The target is a conserved protein from Actinomycetes.

Target sequence: MSGRKFSFEVTKTSSAPAATLFRLVTDGGNWATWAKPIVAQSSWARRGDPAPGGIGAIRKLGMWPVFVQEETVEYEQDRRHVYKLVGARTPVQDYFGEVVLTPNASGGTDLRWSGSFTEKVRGTGPVMRAALGGAVRFFAGQLVKAAEREAVRR

Starting minibinder: SISYPEFLEFIRRAARVVAEEDEDDDDDDDDDDDDFAEAFLAILIQALASGGDDPESIDYIVKRNPKAFALLLRKIARR

Backbone model:
């Protein structure tokens, strides 16, 4: 019997275009430019189709000596990105993340970033939901700030 | 330096506090600091899972992230 399933969802509104948000969040090789200090190093373990971050891409994100690897499983340009946690020795099972970008009436973008997983060790699901949810909330805030800074500079 | 038993106790306490706060979702707080602390907790939990939890690795991570560690300590201390 598999463990219990958990999920979380973060929403943000941004003045930035969907294309800017999508590029920043899917360009795994450059996550460290906006996701510091939690992601201090970022690189491609495998490039996807379309290159670099499309289907089958694996991004390696973190800070030495702790890294996660995430594989792109759905890739809809400027609209939707679905990824899963891959690799050995993970604290949860079957982690999937989803980013959905929807243009809004104000000329910006509504961001929805969600995650789901199965607890690996009985009783750890709520802890992992809180920690991973917090991490995604942190990244969503940093992403929006980075995208908005870029739009102003241009 | 942090010993392995101290690290495990820290993680246990931090995890309990963070899980309890998530269930009491009151959003009047400074969410950026809480988000940052929770992201750092996720890093530390990944270290345990991946075998990167030896004292020297933990010390390196903590020394390079003093604000995140201090914020997480403050969450634990409030309990």
């Amino acid at each position: 019997m598999s463990g219990r399933k958990f999920s979380f969802e973060v929403t943000k509104t941004s003045s930035a275009p969907a294309a800017t948000l999508f590029r920043l969040v899917t360009d795994g090789g450059n996550w460290a430019t906006w996701a510091k200090p939690i992601v201090a190093q970022s690189s491609w373990a495998r490039r996807g189709d379309p290159a670099p971050g499309g289907i089958g891409a694996i991004r390696k994100l973190g800070m030495w000596p702790v890294f996660v690897q995430e594989e792109t499983v759905e890739y809809e340009q400027d609209r939707r990105h679905v990824y899963k946690l891959v690799g050995a020795r993970t604290p949860v099972q079957d982690y999937f993340g989803e980013v959905v970008l929807t243009p809004n009436a104000s000329g910006g973008t509504d961001l929805r970033w969600s995650g789901s997983f199965t607890e690996k060790v009985r009783g750890t699901g709520p802890v992992m939901r809180a920690a991973l949810g917090g991490a995604v909330r942190f990244f969503a805030g940093q992403l929006v700030k980075a995208a908005e800074r870029e739009a102003v500079r241009r | 330096s942090i010993s392995y038993p101290e690290f495990l106790e820290f993680i246990r306490r931090a995890a309990r506090v963070v899980a309890e706060e998530d269930e009491d979702d009151d959003d009047d707080d400074d969410d950026d600091d809480d988000d940052f602390a929770e992201a750092f907790l996720a890093i530390l939990i990944q270290a345990l899972a991946s075998g990167g939890d030896d004292p020297e690795s933990i010390d390196y991570i903590v020394k390079r992230n003093p604000k995140a560690f201090a914020l997480l300590l403050r969450k634990i201390a409030r309990r």

Every structure and binding outcome here is computed, and none has been measured.

Trial 1 makes the swaps A19R, F36L and A42I in the starting binder, our first template, meaning the best design so far. A19 in helix 1 meets target V127; in helix 2, F36 covers target P37, I38 and F138, and A42 meets target A131. In this variant, predicted recognition is far poorer than in the template. No reliable bound arrangement emerges, so contacts cannot explain why.

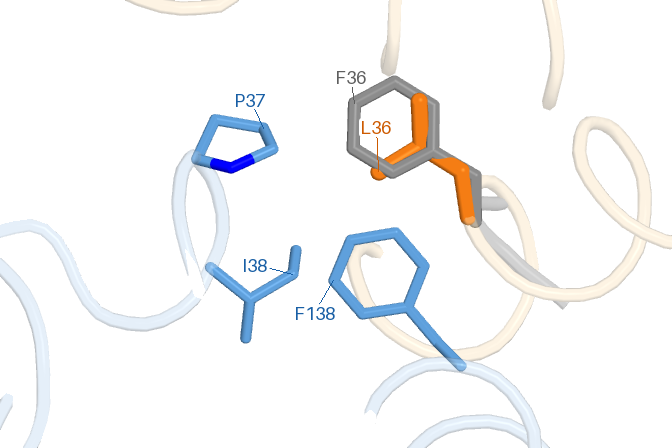
Binder swap F36L beside target P37, I38 and F138, with the old side chain gray, the new one orange and target residues blue. Throughout, dashed lines are the polar contacts of just the one model drawn; some don't hold up in repeat predictions, and the text doesn't count them.

Trial 2 makes I43Q and I45L in helix 2, where I43 touches target I38 and M63, and I45 touches target P91 and M128. The predicted effect is that binding gets stronger, and both swaps enter the template. Q43 hydrogen-bonds to the backbone of target I38 and meets V66, while L45 keeps target M128. An amide satisfying a backbone group may help, though neither swap is tested alone.

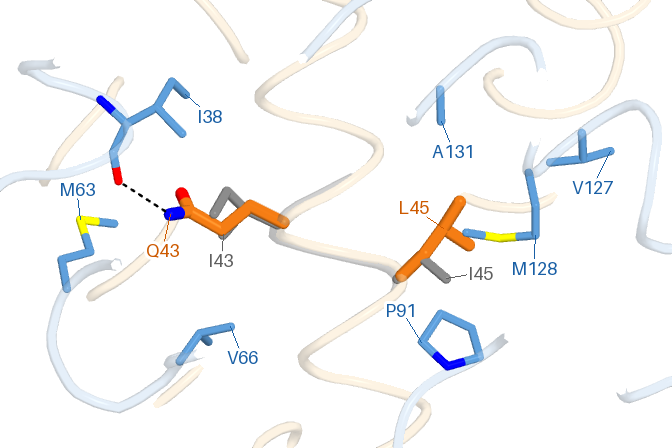
I43Q and I45L among target I38, M63, V66, P91 and M128.

Trial 3 tries F40L, Q46E and A49P. F40 grazes target I38, Q46 touches target V66 and V68 and hydrogen-bonds to the R89 backbone, and A49 meets target T90 and P91. Per the model, the set probably impairs recognition severely. The binder cannot be placed with confidence; proline may disrupt helix 2, and glutamate may suit the valines poorly.

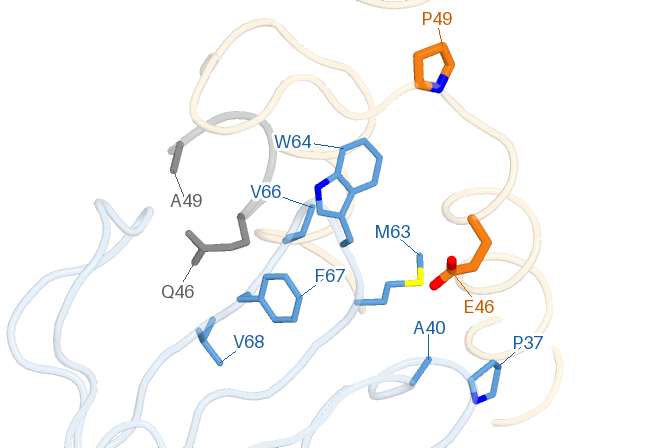
Q46E and A49P, overlaid on the template's pose, near target V66 and V68.

Trial 4 pairs A42L, facing target A131, with I61V in helix 3, facing target P65 and V66. Compared with the template, the pair is predicted to reduce affinity greatly. L42 additionally reaches target L132, V61 loses target V66, and the binder shifts. Leucine may be too bulky at its site, valine too short, or both.

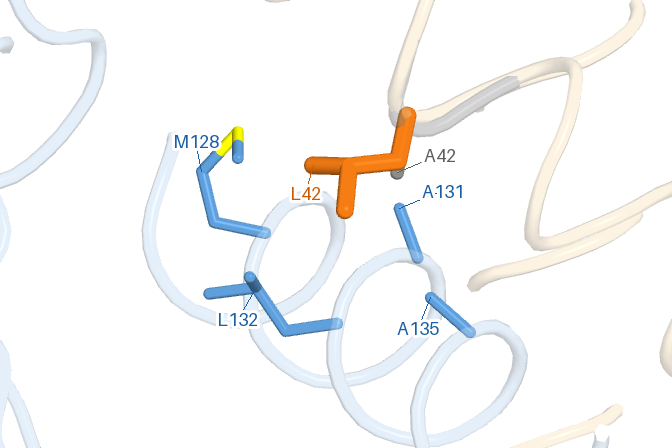
A42L beside target A131 and L132.

Trial 5 makes D35Q, Q43L and S50D. D35 forms a salt bridge with target R137, Q43 bonds to the target's I38 backbone, and S50 brushes target R89. The binder bearing these swaps falls far behind the template in prediction. D50 gains a backbone hydrogen bond to target R89, but the salt bridge and the bond to I38 disappear. Leucine's inability to replace that bond may contribute.

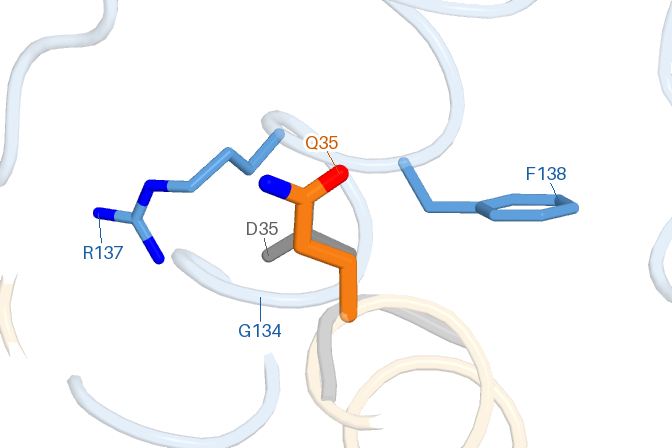
D35Q beside target R137 and F138.

Trial 6 makes E38A and Q46F. Binder E38 rests on target G134, while Q46 touches target V66 and V68 and bonds to the R89 backbone. In this variant, predicted recognition improves, and both swaps join the template. A38 keeps its contact, and F46 nestles among target V68, L85, T90, P91 and L132. Filling this largely nonpolar pocket plausibly outweighs the lost hydrogen bond, although E38A may contribute too.

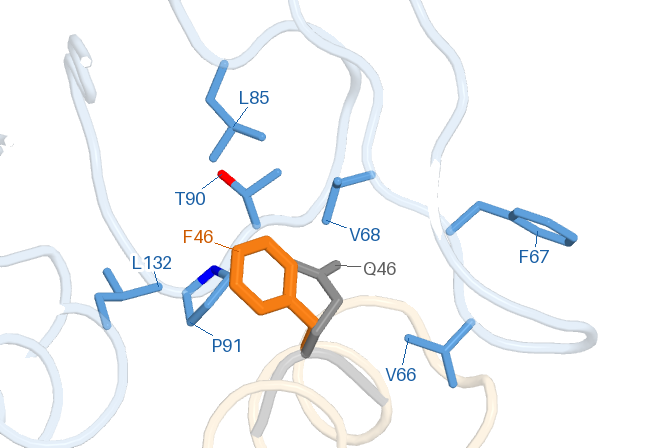
Q46F among target V68, L85, T90, P91 and L132.

Trial 7 tries D32A, G52M and N65K. D32 pairs with target K145; in the binder's loops, G52 has no stable partner and N65 touches target P37. The expected effect is that binding gets much weaker. M52 reaches target P65 and K65 meets target I38, but the salt bridge vanishes and F46 loses target L132. The new contacts apparently cannot offset those losses.

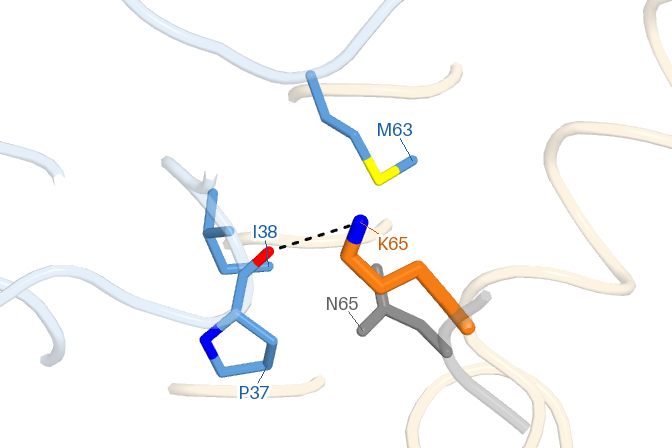
N65K near target P37, I38 and M63.

Trial 8 combines F36L, against target P37, I38 and F138, with S50A, where serine has a backbone hydrogen bond to target R89. Per the model, the pair probably impairs recognition. L36 keeps the same neighbors, while A50 only skims target R89. The lost bond or the smaller side chain at 36 could be responsible.

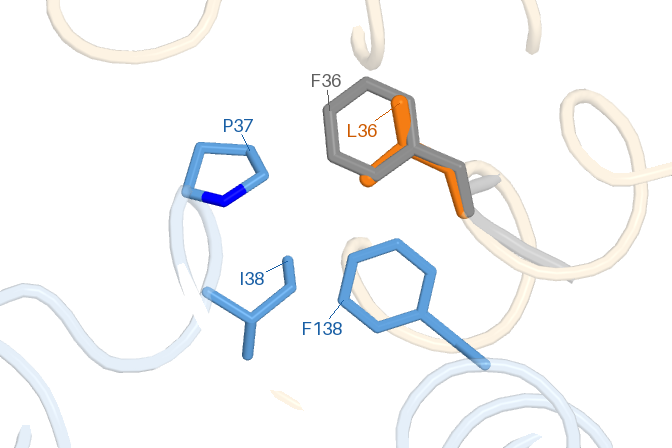
F36L against target P37, I38 and F138.

Trial 9 makes E23L and F46Y. E23 in helix 1 grazes target P126, and F46 occupies the pocket around target L85. The pair is predicted to reduce affinity relative to the template. L23 finds no lasting contact, and Y46 loses target T90 and L132. The added hydroxyl may fit poorly in such nonpolar surroundings.

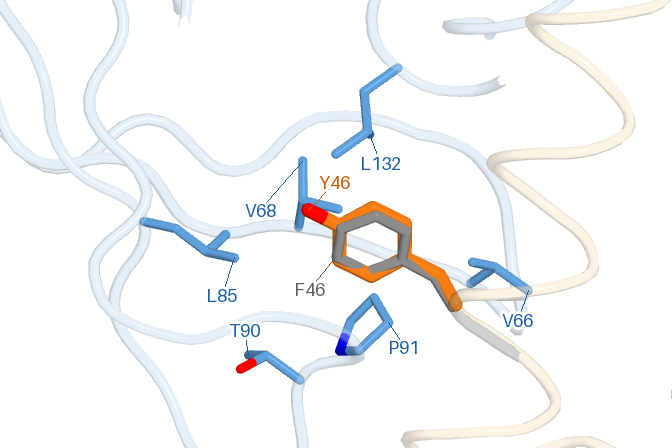
F46Y among target V68, L85, T90, P91 and L132.

Trial 10 tries D22Y and P55D. D22 forms a salt bridge with target R129 and touches A130, while P55 in helix 3 has no regular target partner. The binder bearing both underperforms the template in prediction. Y22 lies against the same residues without the charge pairing, and D55 stays unengaged. The cost could come from the lost bridge or from a change within helix 3.

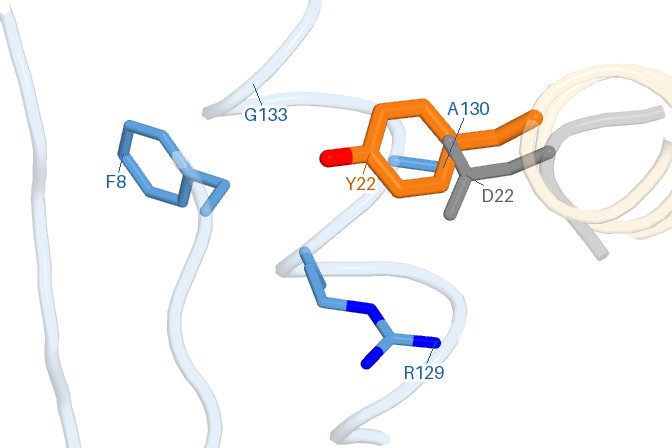
D22Y beside target R129 and A130.

Trial 11 introduces A38D, opposite target G134, and F46E, in the pocket around target L85. In this variant, computed recognition is far poorer than in the template. D38 keeps its contact, but E46 touches only target V66 and V68. A carboxylate is costly to bury and probably cannot stand in for the ring.

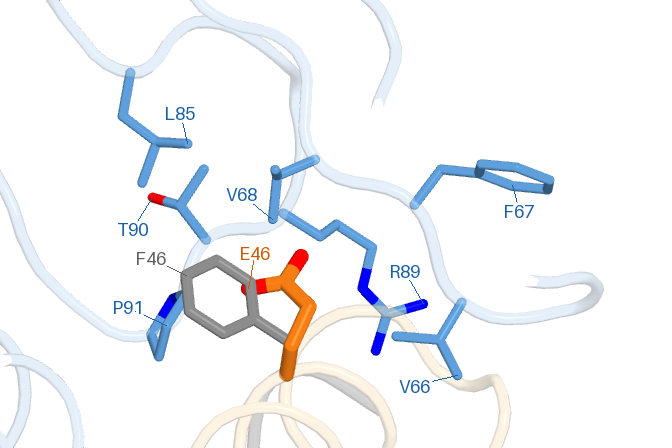
F46E near target V66, V68, L85 and P91.

Trial 12 makes V18T, at a contact with target A130, and F36D, over target P37, I38 and F138. The predicted effect is that binding gets much weaker. The model yields no trustworthy placement, so charge against a hydrophobic patch is only a plausible cause.

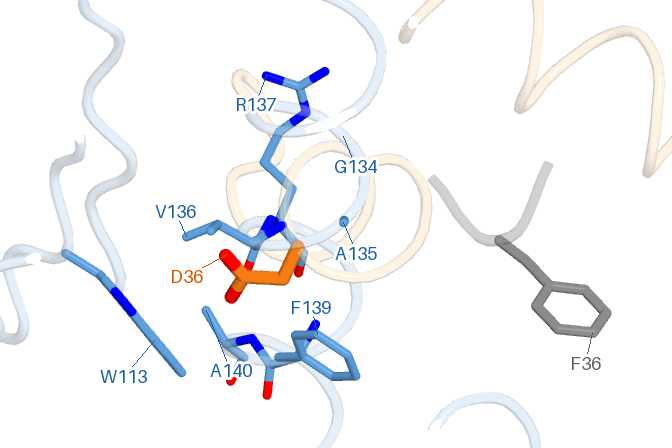
F36D, overlaid on the template's pose, near target G134, A135 and R137.

Trial 13 combines D22Y, F36L and R64K. D22 pairs with target R129, F36 covers target P37, I38 and F138, and R64 in helix 3 touches target M63. Per the model, the set probably enhances recognition, and it becomes the template. Each new residue keeps its predecessor's neighbors, though the salt bridge goes. Binder F40, A47 and Y60 gain contacts with target I38, V66 and M63, respectively. D22Y and F36L both appeared in losing variants, so the benefit may depend on the combination settling more snugly.

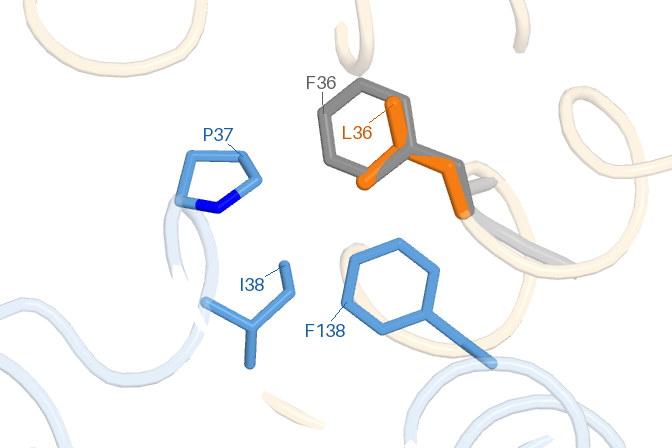
F36L with target P37, I38 and F138.

Trial 14 makes I61V and K64R, where I61 touches target P65 and V66, and K64 touches target M63. Compared with the template, the pair is predicted to reduce affinity sharply. R64 keeps its contact, but V61 again loses target V66, and binder F40 and Y60 lose their recent gains. Both trials containing I61V fare badly, suggesting that isoleucine's extra carbon matters.

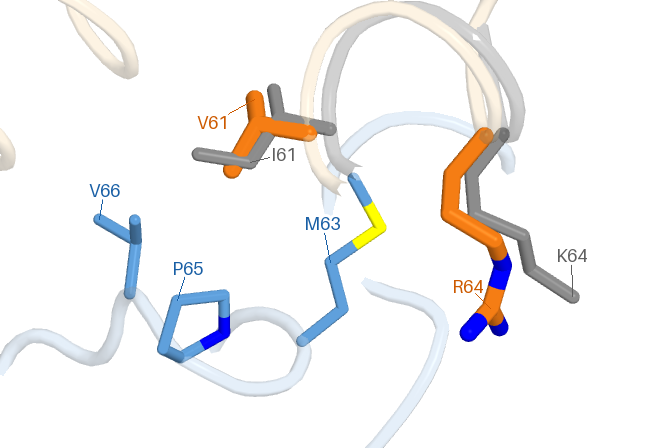
I61V and K64R beside target M63, P65 and V66.

Trial 15 tries Y22F, A49L and S50E. Y22 lies on target R129 and A130, A49 meets target T90 and P91, and S50 brushes target R89. The binder bearing these swaps greatly underperforms the template in prediction. F22 keeps its partners and E50 makes only glancing contact, while L49 and F46 both lose target T90. Bulk at 49 may lift the helix from the pocket's edge.

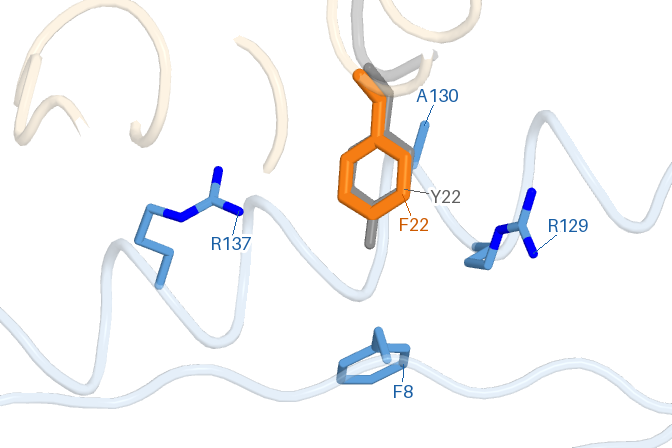
Y22F near target R129, A130 and R137.

Trial 16 pairs A39G with A49L. A39 sits against target I38, A135 and F138, and A49 against target T90 and P91. In this variant, predicted recognition is poorer than in the template. G39 only skims the surface, and L49 and F46 again lose target T90. Glycine removes a packing methyl group and may also loosen the helix.

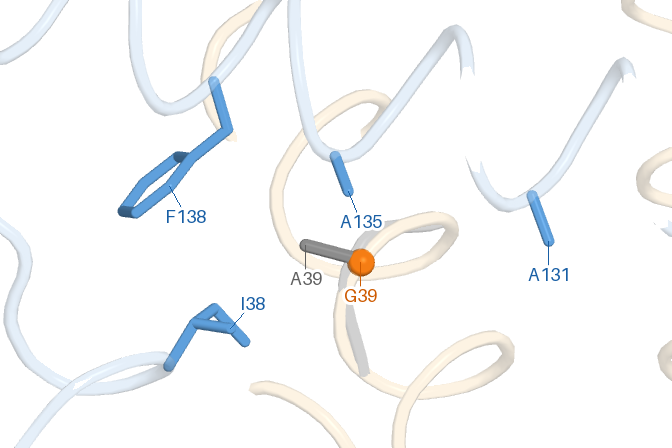
A39G among target I38, A131, A135 and F138.

Trial 17 makes A38G, L41F and F46A, at residues touching target G134, A131 and the L85 pocket, respectively. The expected effect is that binding gets far weaker. F41 adds target V127, but G38 and A46 hardly reach the target, and Q43 loses its hydrogen bond. Emptying the pocket is a likely contributor.

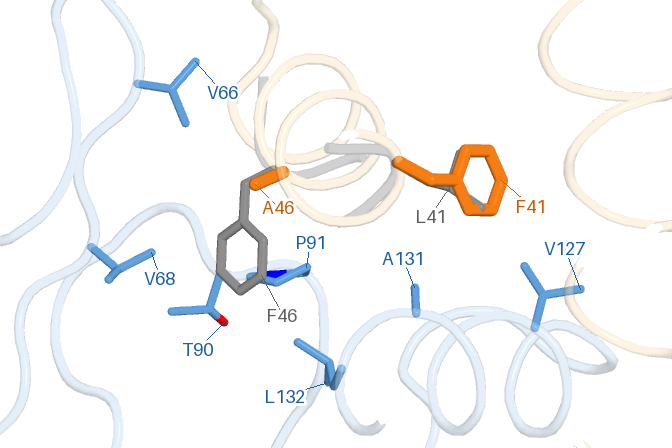
F46A and L41F near target V66, V68, P91, V127 and A131.

Trial 18 makes D32E, D35N and A47L along helix 2. D32 and D35 form salt bridges with target K145 and R137, respectively, and A47 touches target V66. Per the model, the set probably enhances recognition, and all three swaps enter the template. E32 keeps its bridge, N35 rests on target R137 and F138 without one, and L47 stays on target V66. Leucine may bury more surface and glutamate may reach more easily, but the contacts do not settle the cause.

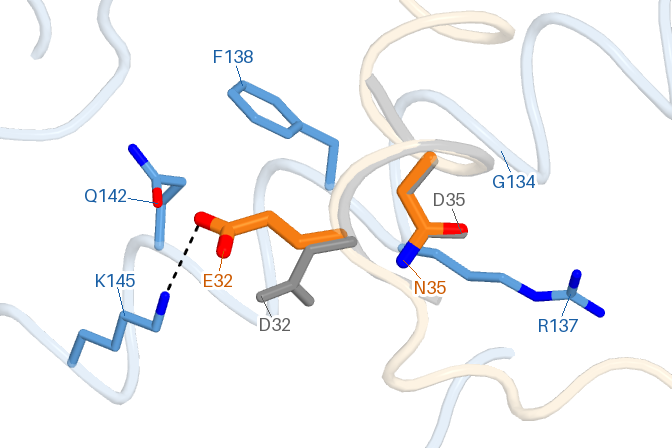
D35N and D32E beside target R137, F138 and K145.

Trial 19 tries I11V, D27G and S50A. Neither I11 in helix 1 nor D27 in a loop has a stable target contact, and S50 brushes target R89. The set is predicted to roughly preserve affinity, and the template stays. V11 remains unengaged, A50 still brushes target R89, and G27 grazes target R137, which now pairs with binder D25. These positions seem peripheral enough to tolerate such swaps.

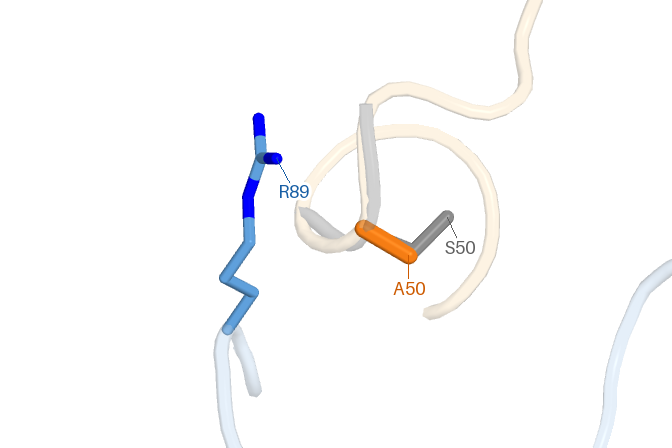
S50A beside target R89.

The best design is the template from trial 18, predicted to bind far better than the start. It carries D22Y, D32E, D35N, F36L, E38A, I43Q, I45L, Q46F, A47L and R64K.

Final sequence: SISYPEFLEFIRRAARVVAEEYEDDDDDDDDEDDNLAAAFLAQLLFLLASGGDDPESIDYIVKKNPKAFALLLRKIARR

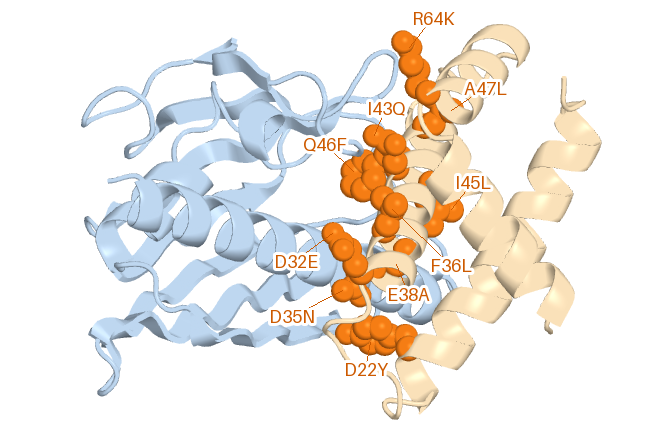
The final complex, with the target pale blue, the binder pale orange and side chains that differ from the start as orange spheres.

The predictions favor an interface carried by binder helix 2, though swaps always came in groups, so each preference is an inference. They favor phenylalanine at 46 for the pocket of target V68, L85, T90, P91 and L132, and glutamine at 43 for the target's I38 backbone. Nonpolar side chains suit binder positions 36, 45 and 47, while alanine suits the close approaches at 39, 42 and 49. Around this core, the best design places an acid at 32 against target K145, isoleucine at 61 against target P65 and V66, and lysine at 64 against target M63. Binder positions 22 and 35 can give up their salt bridges in suitable combinations while still packing against the target's arginines.

The predictions disfavor acids at binder positions 36 and 46, tyrosine or alanine at 46, added bulk at 42 or 49, a shorter side chain at 61, and glycine or proline within helix 2.